Client: This site on the YpoC family protein from Metabacillus fastidiosus mixes greasy helical surfaces with charged side chains. How should a minibinder cover the one while accommodating the other?

Target: MLNDNRLYNVPSCYQYEPFFLASATFPFTKQIDASDVLYTITEEPLFYDIQNSVKKQEVIKPWEEKFEYIPVVLNGWINVRNVLREKFKDRNINEHKDLVRKSITYFIISLHWLNDVPVQSLENINKAIEEFRLKPINCAERFLFIIKRPMQYHSFIQLEQLFTELEKLFYKELAMMRKRKGD

Starting binder: NSKVRSLFQELRRILRSGSKDPPTFFRKLRKLLKQMKKLAKKLKNKNNPASKKDIKKLKHAMKFIRNVMKFYRRYFGDDDFDFFDDDDDDDDR

Here is the predicted structure of the unmutated complex.
């Protein structure tokens, strides 16, 4: 599909652990059809937010179509969650830092998109969370706990709880939107 | 493959519109899931290397659709959603 193997430096405003290690790169990916979008959100969850920030190509803006794209992220979360549950049970989590990172990233993009905004920066993310109208209770403190110790089992349990609460908020918003269309 | 593209366009349309009637939304997704399964089997039987990417995309979308239907059942509570899990004979594992 894409023949362009160029890599771009991830902007410094995103270079905060656990999301990215220093000097991280991301691929240039030309988006052609809807199946590419589904795959891209699943495998590179920050792709559209970063592309919007760097403005090197026109891309879709999932935060403007949250009812279409948050379900894609939630699906990715469920699949990764199921794997991580087994890896924590087997005490094999240290080999799966990338999956843990992806799961945490799924949460933060879902929360931003629920509030109709892209992730523009990961610096001081707890302060950004505090400004959101739609969020789990005490979300900023709970998320900060997770990103400070992402490989701990208690962080994973907290992440599961946060996702459950985010799902409820999302589906409440969906039901309200459908009521307005039904009018 | 134009048929693959058409099925993904329909998926996008269903998700964007968000049916005000959960049974109607579920029926549309159920129909689409069956169409994707049929196409994936057809492409697999042709054994065309160019189809391998399309088959992978279809299988990924089918798993996604199943999860979306499970979410809807959880939050909108309709027993009409149950029969897919019992008779999933994809055997494409």
């Amino acid at each position: 599909m894409l023949n362009d193997n160029r890599l771009y430096n991830v902007p410094s405003c995103y270079q905060y652990e656990p999301f990215f290690l220093a000097s991280a790169t991301f691929p240039f990916t030309k988006q052609i059809d809807a199946s590419d979008v589904l795959y891209t959100i699943t495998e590179e969850p920050l792709f559209y937010d970063i592309q919007n920030s760097v403005k090197k190509q026109e891309v879709i803006k999932p935060w403007e179509e949250k009812f279409e794209y948050i379900p894609v992220v939630l699906n990715g979360w469920i699949n990764v969650r199921n794997v991580l549950r087994e890896k924590f049970k087997d005490r094999n989590i240290n080999e799966h830092k990338d999956l843990v990172r992806k799961s945490i990233t799924y949460f933060i993009i879902s929360l931003h998109w629920l509030n109709d905004v892209p992730v523009q920066s990961l610096e001081n993310i707890n302060k950004a969370i505090e400004e959101f109208r739609l969020k789990p209770i005490n979300c900023a403190e709970r998320f900060l706990f997770i990103i400070k110790r992402p490989m701990q089992y208690h962080s994973f349990i907290q992440l599961e709880q946060l996702f459950t609460e985010l799902e409820k908020l999302f589906y409440k918003e969906l039901a309200m939107m459908r009521k307005r269309k039904g009018d | 493959n134009s048929k693959v593209r058409s099925l993904f366009q329909e998926l996008r349309r269903i998700l964007r519109s968000g049916s005000k009637d959960p049974p109607t939304f579920f029926r549309k997704l159920r129909k689409l899931l069956k169409q994707m399964k049929k196409l994936a089997k057809k492409l697999k039987n042709k054994n065309n290397p160019a189809s391998k990417k399309d088959i992978k995309k279809l299988k990924h979308a089918m798993k996604f659709i199943r999860n979306v239907m499970k979410f809807y059942r959880r939050y909108f509570g309709d027993d009409d959603f149950d029969f897919f899990d019992d008779d999933d004979d994809d055997d494409d594992r």

Consultant: We can judge that variant by variant. All structures and binding outcomes here are computational estimates, and none has been measured.

Client: The binder's His60, in helix 3, rests against target Leu38. Can you tell me whether H60M improves affinity?

Consultant: Yes, predicted affinity improves greatly. Met60 keeps Leu38 and adds target Tyr39, so a flexible, nonpolar chain probably suits this patch better than a polar ring. This becomes the current lead.

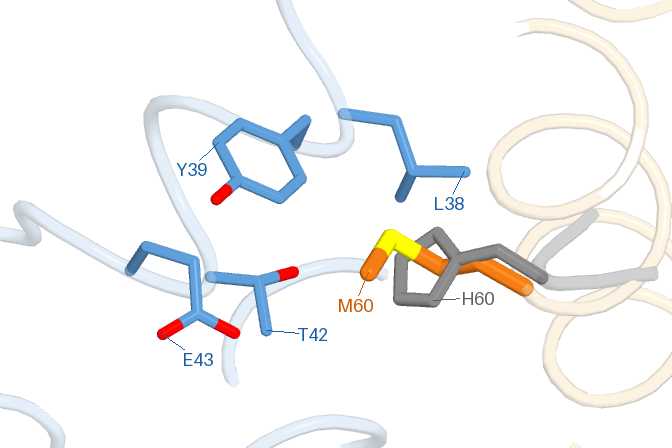
H60M beside target Leu38, Tyr39 and Thr42, with the old side chain gray, the new one orange and target residues blue. The close-ups each come from a single predicted structure, whose polar contacts are dashed; the discussion ignores those that don't recur across predictions.

Client: Arg12, in binder helix 1, lies against target Glu68 and forms a salt bridge with it. Does R12F strengthen binding?

Consultant: Yes, modelled binding is much stronger. Phe12 still touches Glu68 and also reaches target Val37 and Tyr69. Burying that surface apparently outweighs the lost charge pair. The current lead now carries H60M and R12F.

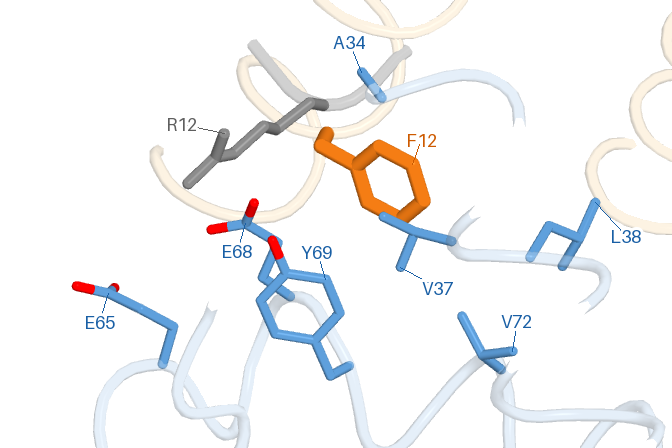
R12F with target Val37, Glu68 and Tyr69.

Client: Binder Phe64, in helix 3, covers target Leu38, Pro71, Val72 and Asn75. F64L: keep or toss?

Consultant: Either, since predicted binding is unaffected. Leucine retains all but Pro71, suggesting that the ring is dispensable. The current lead stands.

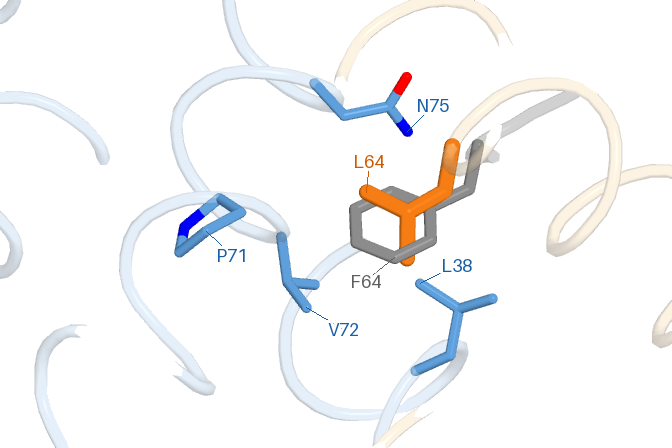
F64L with target Leu38, Pro71, Val72 and Asn75.

Client: Phe25, in binder helix 2, only grazes target Arg178. True or false: F25L binds less tightly than the current lead.

Consultant: False; computed binding is roughly equal. Leu25 makes no lasting contact, so this position seems peripheral. The substitution is not adopted.

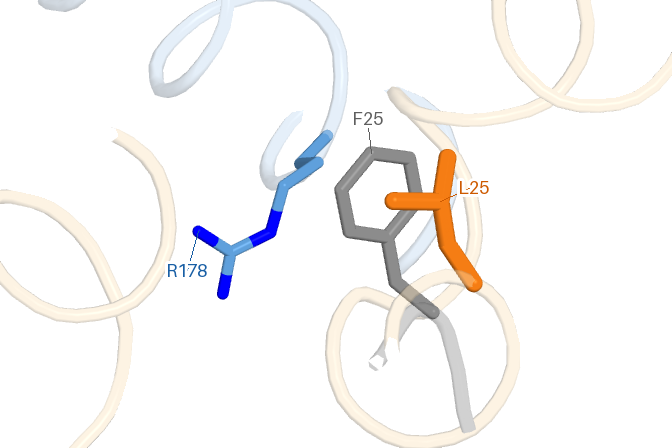
F25L near target Arg178.

Client: Tyr72, in binder helix 3, leans on target Tyr171, Leu174 and Arg178. What happens to binding with Y72V?

Consultant: It is predicted to go down. Valine holds none of those contacts, probably because it is too short to span the gap. Tyrosine stays.

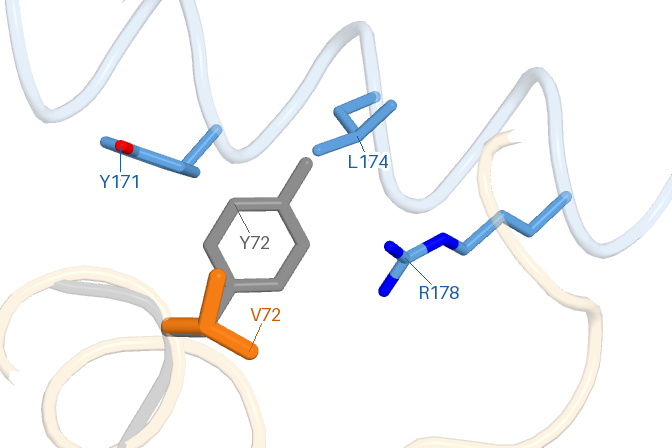
Y72V with target Tyr171, Leu174 and Arg178.

Client: Val68, in the same binder helix, just brushes target Pro71. Does V68A impair binding?

Consultant: Yes, severely in the prediction. Alanine loses that touch, and binder Arg5 and Phe8 lose target Asp33 and Ala34, respectively. Valine may brace the helices, though its own contact cannot explain so large a drop.

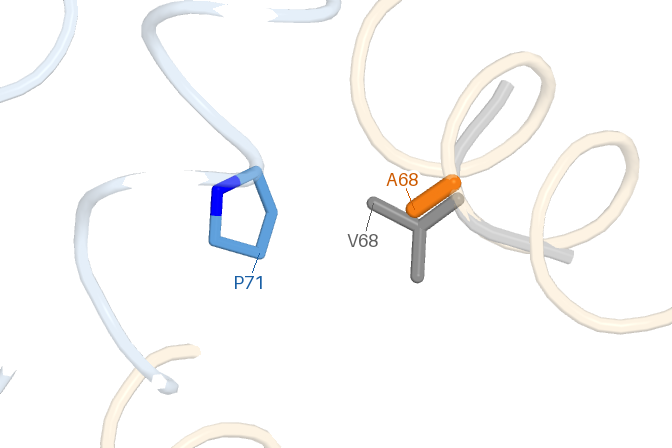
V68A near target Pro71.

Client: In the binder, Val4 skims target Ser35, Arg74 pairs with target Glu167, and Phe12 and Phe64 sit as described. Do V4K, F12M, F64I and R74L together improve affinity?

Consultant: No, predicted affinity drops sharply. Met12 trades target Val37 and Tyr69 for Leu38, Ile64 keeps only Val72 and Asn75, and Leu74 forfeits the salt bridge. Lys4 still skims Ser35. Thinner packing and lost charge pairing may both matter, but no substitution can be singled out.

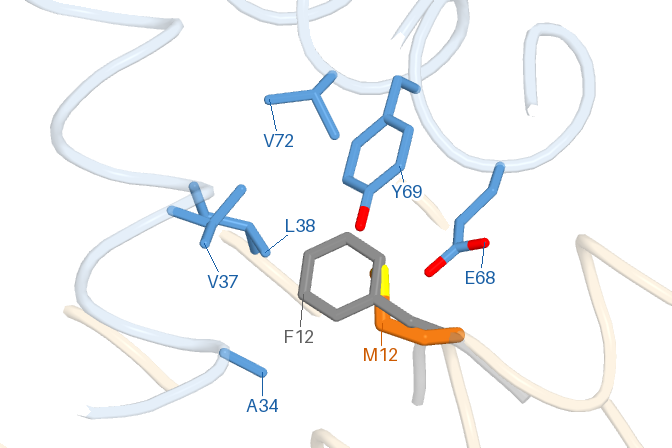
F12M with target Val37, Leu38, Glu68 and Tyr69.

Client: Binder Lys63, in helix 3, lightly touches target Asn75 and Asn79. Does K63L strengthen binding when combined with F12I, F25Y and F64M?

Consultant: No, modelled binding gets far weaker. Ile12 touches only target Leu38, Met64 loses Pro71, Tyr25 has no stable partner, and Leu63 remains marginal. Losing the ring at binder position 12 is a plausible cause, though it is not isolated.

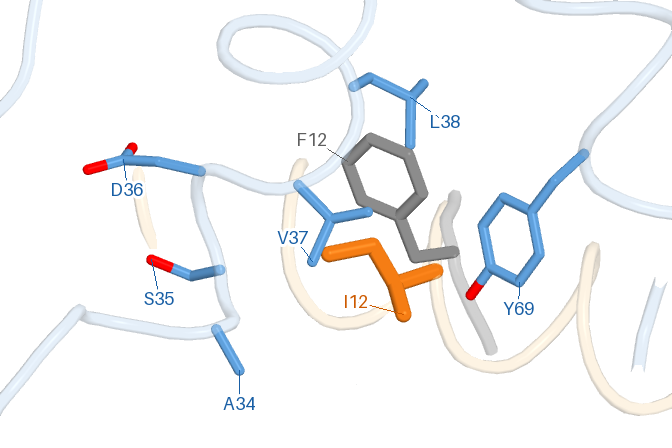
F12I near target Val37, Leu38 and Tyr69, with the old binder laid onto the new pose.

Client: Phe71, in binder helix 3, contacts target Ile78, Glu167 and Tyr171. Keep or toss F71M?

Consultant: Either; expected binding is about the same. Methionine reaches the same residues, so it seems an adequate stand-in for the ring. The current lead is unchanged.

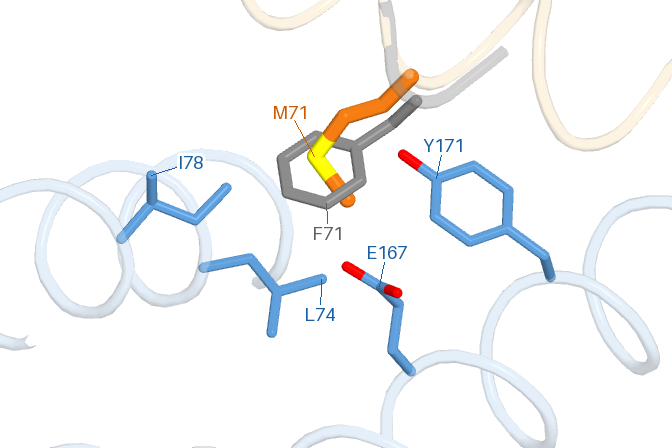
F71M with target Ile78, Glu167 and Tyr171.

Client: Arg16, in binder helix 1, forms a salt bridge with target Glu65 and rests on Glu68. True or false: R16Q binds less tightly.

Consultant: True, and by a wide margin in the model. Glutamine still touches Glu68 but cannot form the salt bridge, and binder Arg5 loses its own with target Asp33. Positive charge beside these glutamates probably helps seat the helix.

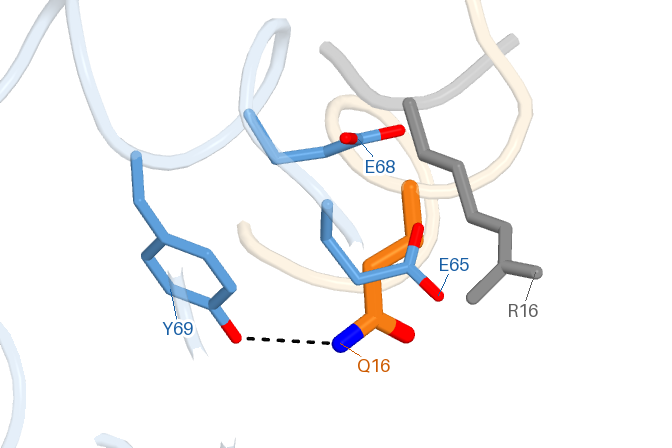
R16Q with target Glu65, Glu68 and Tyr69.

Client: Ala61, in binder helix 3, has only a glancing contact with target Leu38. What does A61Q do to binding?

Consultant: It likely goes down steeply, the prediction says. Glutamine gains nothing, while binder Arg5 and Phe8 lose target Asp33 and Ser35, respectively. The larger polar chain may nudge helix 1 aside.

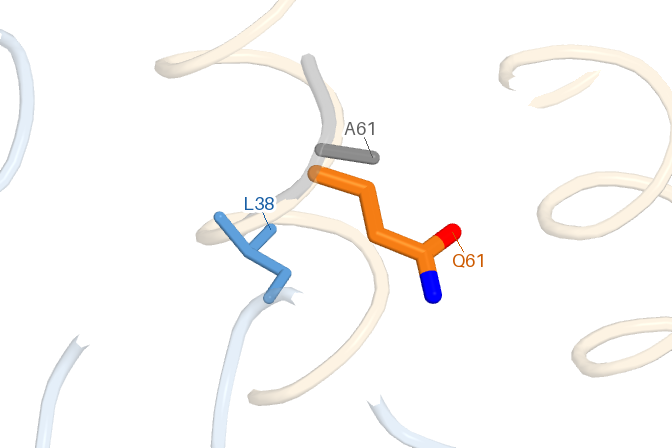
A61Q near target Leu38.

Client: Phe8, in binder helix 1, lies across target Ala34, Ser35 and Leu38. Does F8I impair binding?

Consultant: No, predicted binding is left intact. Isoleucine keeps only Ser35, but binder Phe12 picks up target Val72 and binder Lys63 hydrogen-bonds to target Asn79, perhaps compensating. The current lead keeps Phe8.

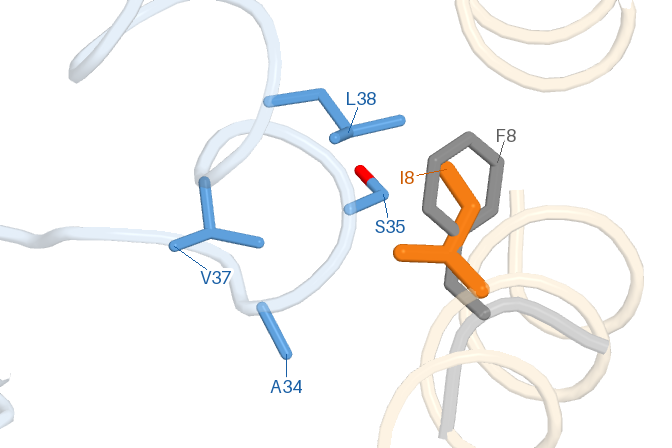
F8I with target Ala34, Ser35 and Leu38.

Client: The binder's loop residues Gly18 and Ser19 make backbone hydrogen bonds to target Arg178. Would G18A and S19P, together with F12L and K63Q, improve affinity?

Consultant: No, computed affinity drops. Pro19 keeps its hydrogen bond and nestles against target Leu174, Met177 and Arg178, but Ala18 and Gln63 have no steady partners, and Leu12 holds only Glu68. Reduced coverage at position 12 may again contribute.

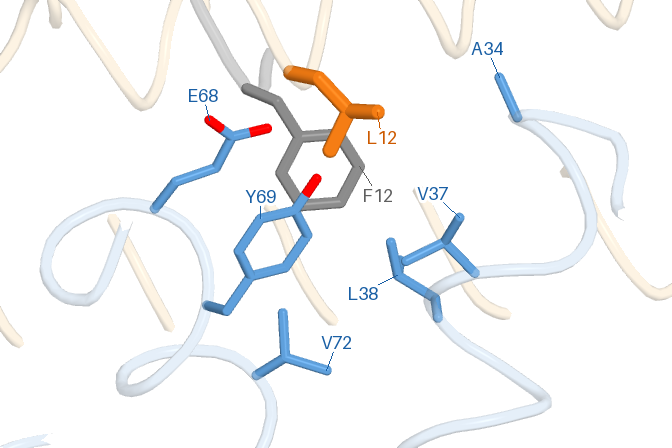
F12L with target Val37, Glu68 and Tyr69.

Client: In binder helix 3, Phe76 touches target Tyr171, Leu174 and Ala175, while Lys53 has no regular contact. Does combining F8I, R16A, K53R and F76Y strengthen binding?

Consultant: No, predicted binding is much weaker. Tyr76 exchanges its packing for a hydrogen bond to target Arg178, Ala16 loses the Glu65 salt bridge, and neither Ile8 nor Arg53 engages the target. The charge loss echoes R16Q, although the blame may be shared.

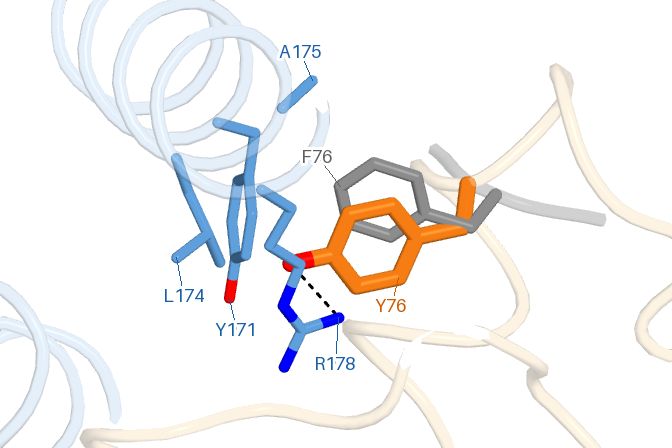
F76Y with target Tyr171, Leu174, Ala175 and Arg178.

Client: Lys20, in the binder's loop, lies against target Lys181 and Gly182. Keep or toss K20E, combined with S19P, F64L and F71L?

Consultant: Keep; modelled binding improves. Pro19 trades the Arg178 hydrogen bond for packing on target Leu174, and Glu20 touches Lys181. Leu64 loses Pro71, and Leu71 only grazes target Leu74 and Glu167. Elsewhere, binder Phe12 adds target Ala34 and Val72. Proline may stiffen the loop and glutamate may suit its basic neighbours, but the gain belongs to the set, which is carried forward.

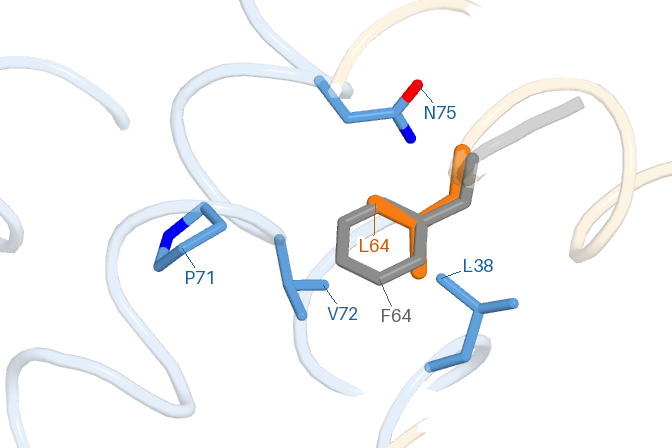
F64L with target Leu38, Pro71, Val72 and Asn75.

Client: Which design comes out best overall?

Consultant: That last variant, carrying R12F, S19P, K20E, H60M, F64L and F71L. It is predicted to bind far better than the starting binder, with a confidently modelled interface.

Final binder: NSKVRSLFQELFRILRSGPEDPPTFFRKLRKLLKQMKKLAKKLKNKNNPASKKDIKKLKMAMKLIRNVMKLYRRYFGDDDFDFFDDDDDDDDR

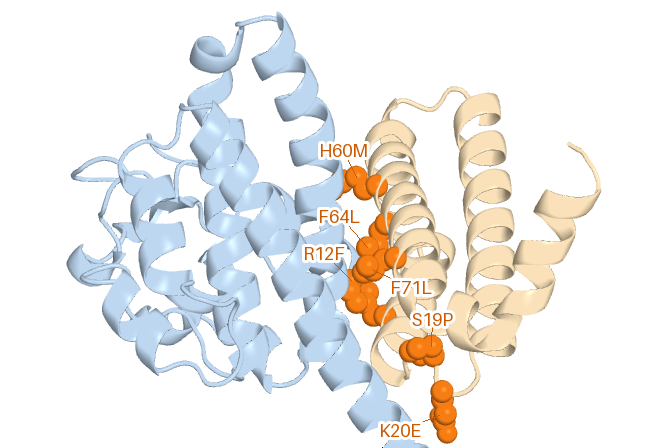
The final complex, with the target pale blue, the binder pale orange and side chains that differ from the start as orange spheres.

Client: So what does this target want from a binder?

Consultant: The predictions favor nonpolar cover supported by a well-placed charge. That means an aromatic ring at binder position 12 against target Val37 and Tyr69, methionine at 60 over target Leu38 and Tyr39, and arginine at 16 beside target Glu65 and Glu68. Binder position 72 appears to need a large side chain, such as tyrosine, to reach target Leu174.

Binder positions 8, 25, 64 and 71 each tolerate a nonaromatic hydrophobic replacement, while Pro19 and Glu20 are supported only as part of a combination. The predictions argue against neutralizing binder Arg16, shrinking Tyr72 or Val68, or putting glutamine in place of Ala61, even though those last two positions scarcely meet the target.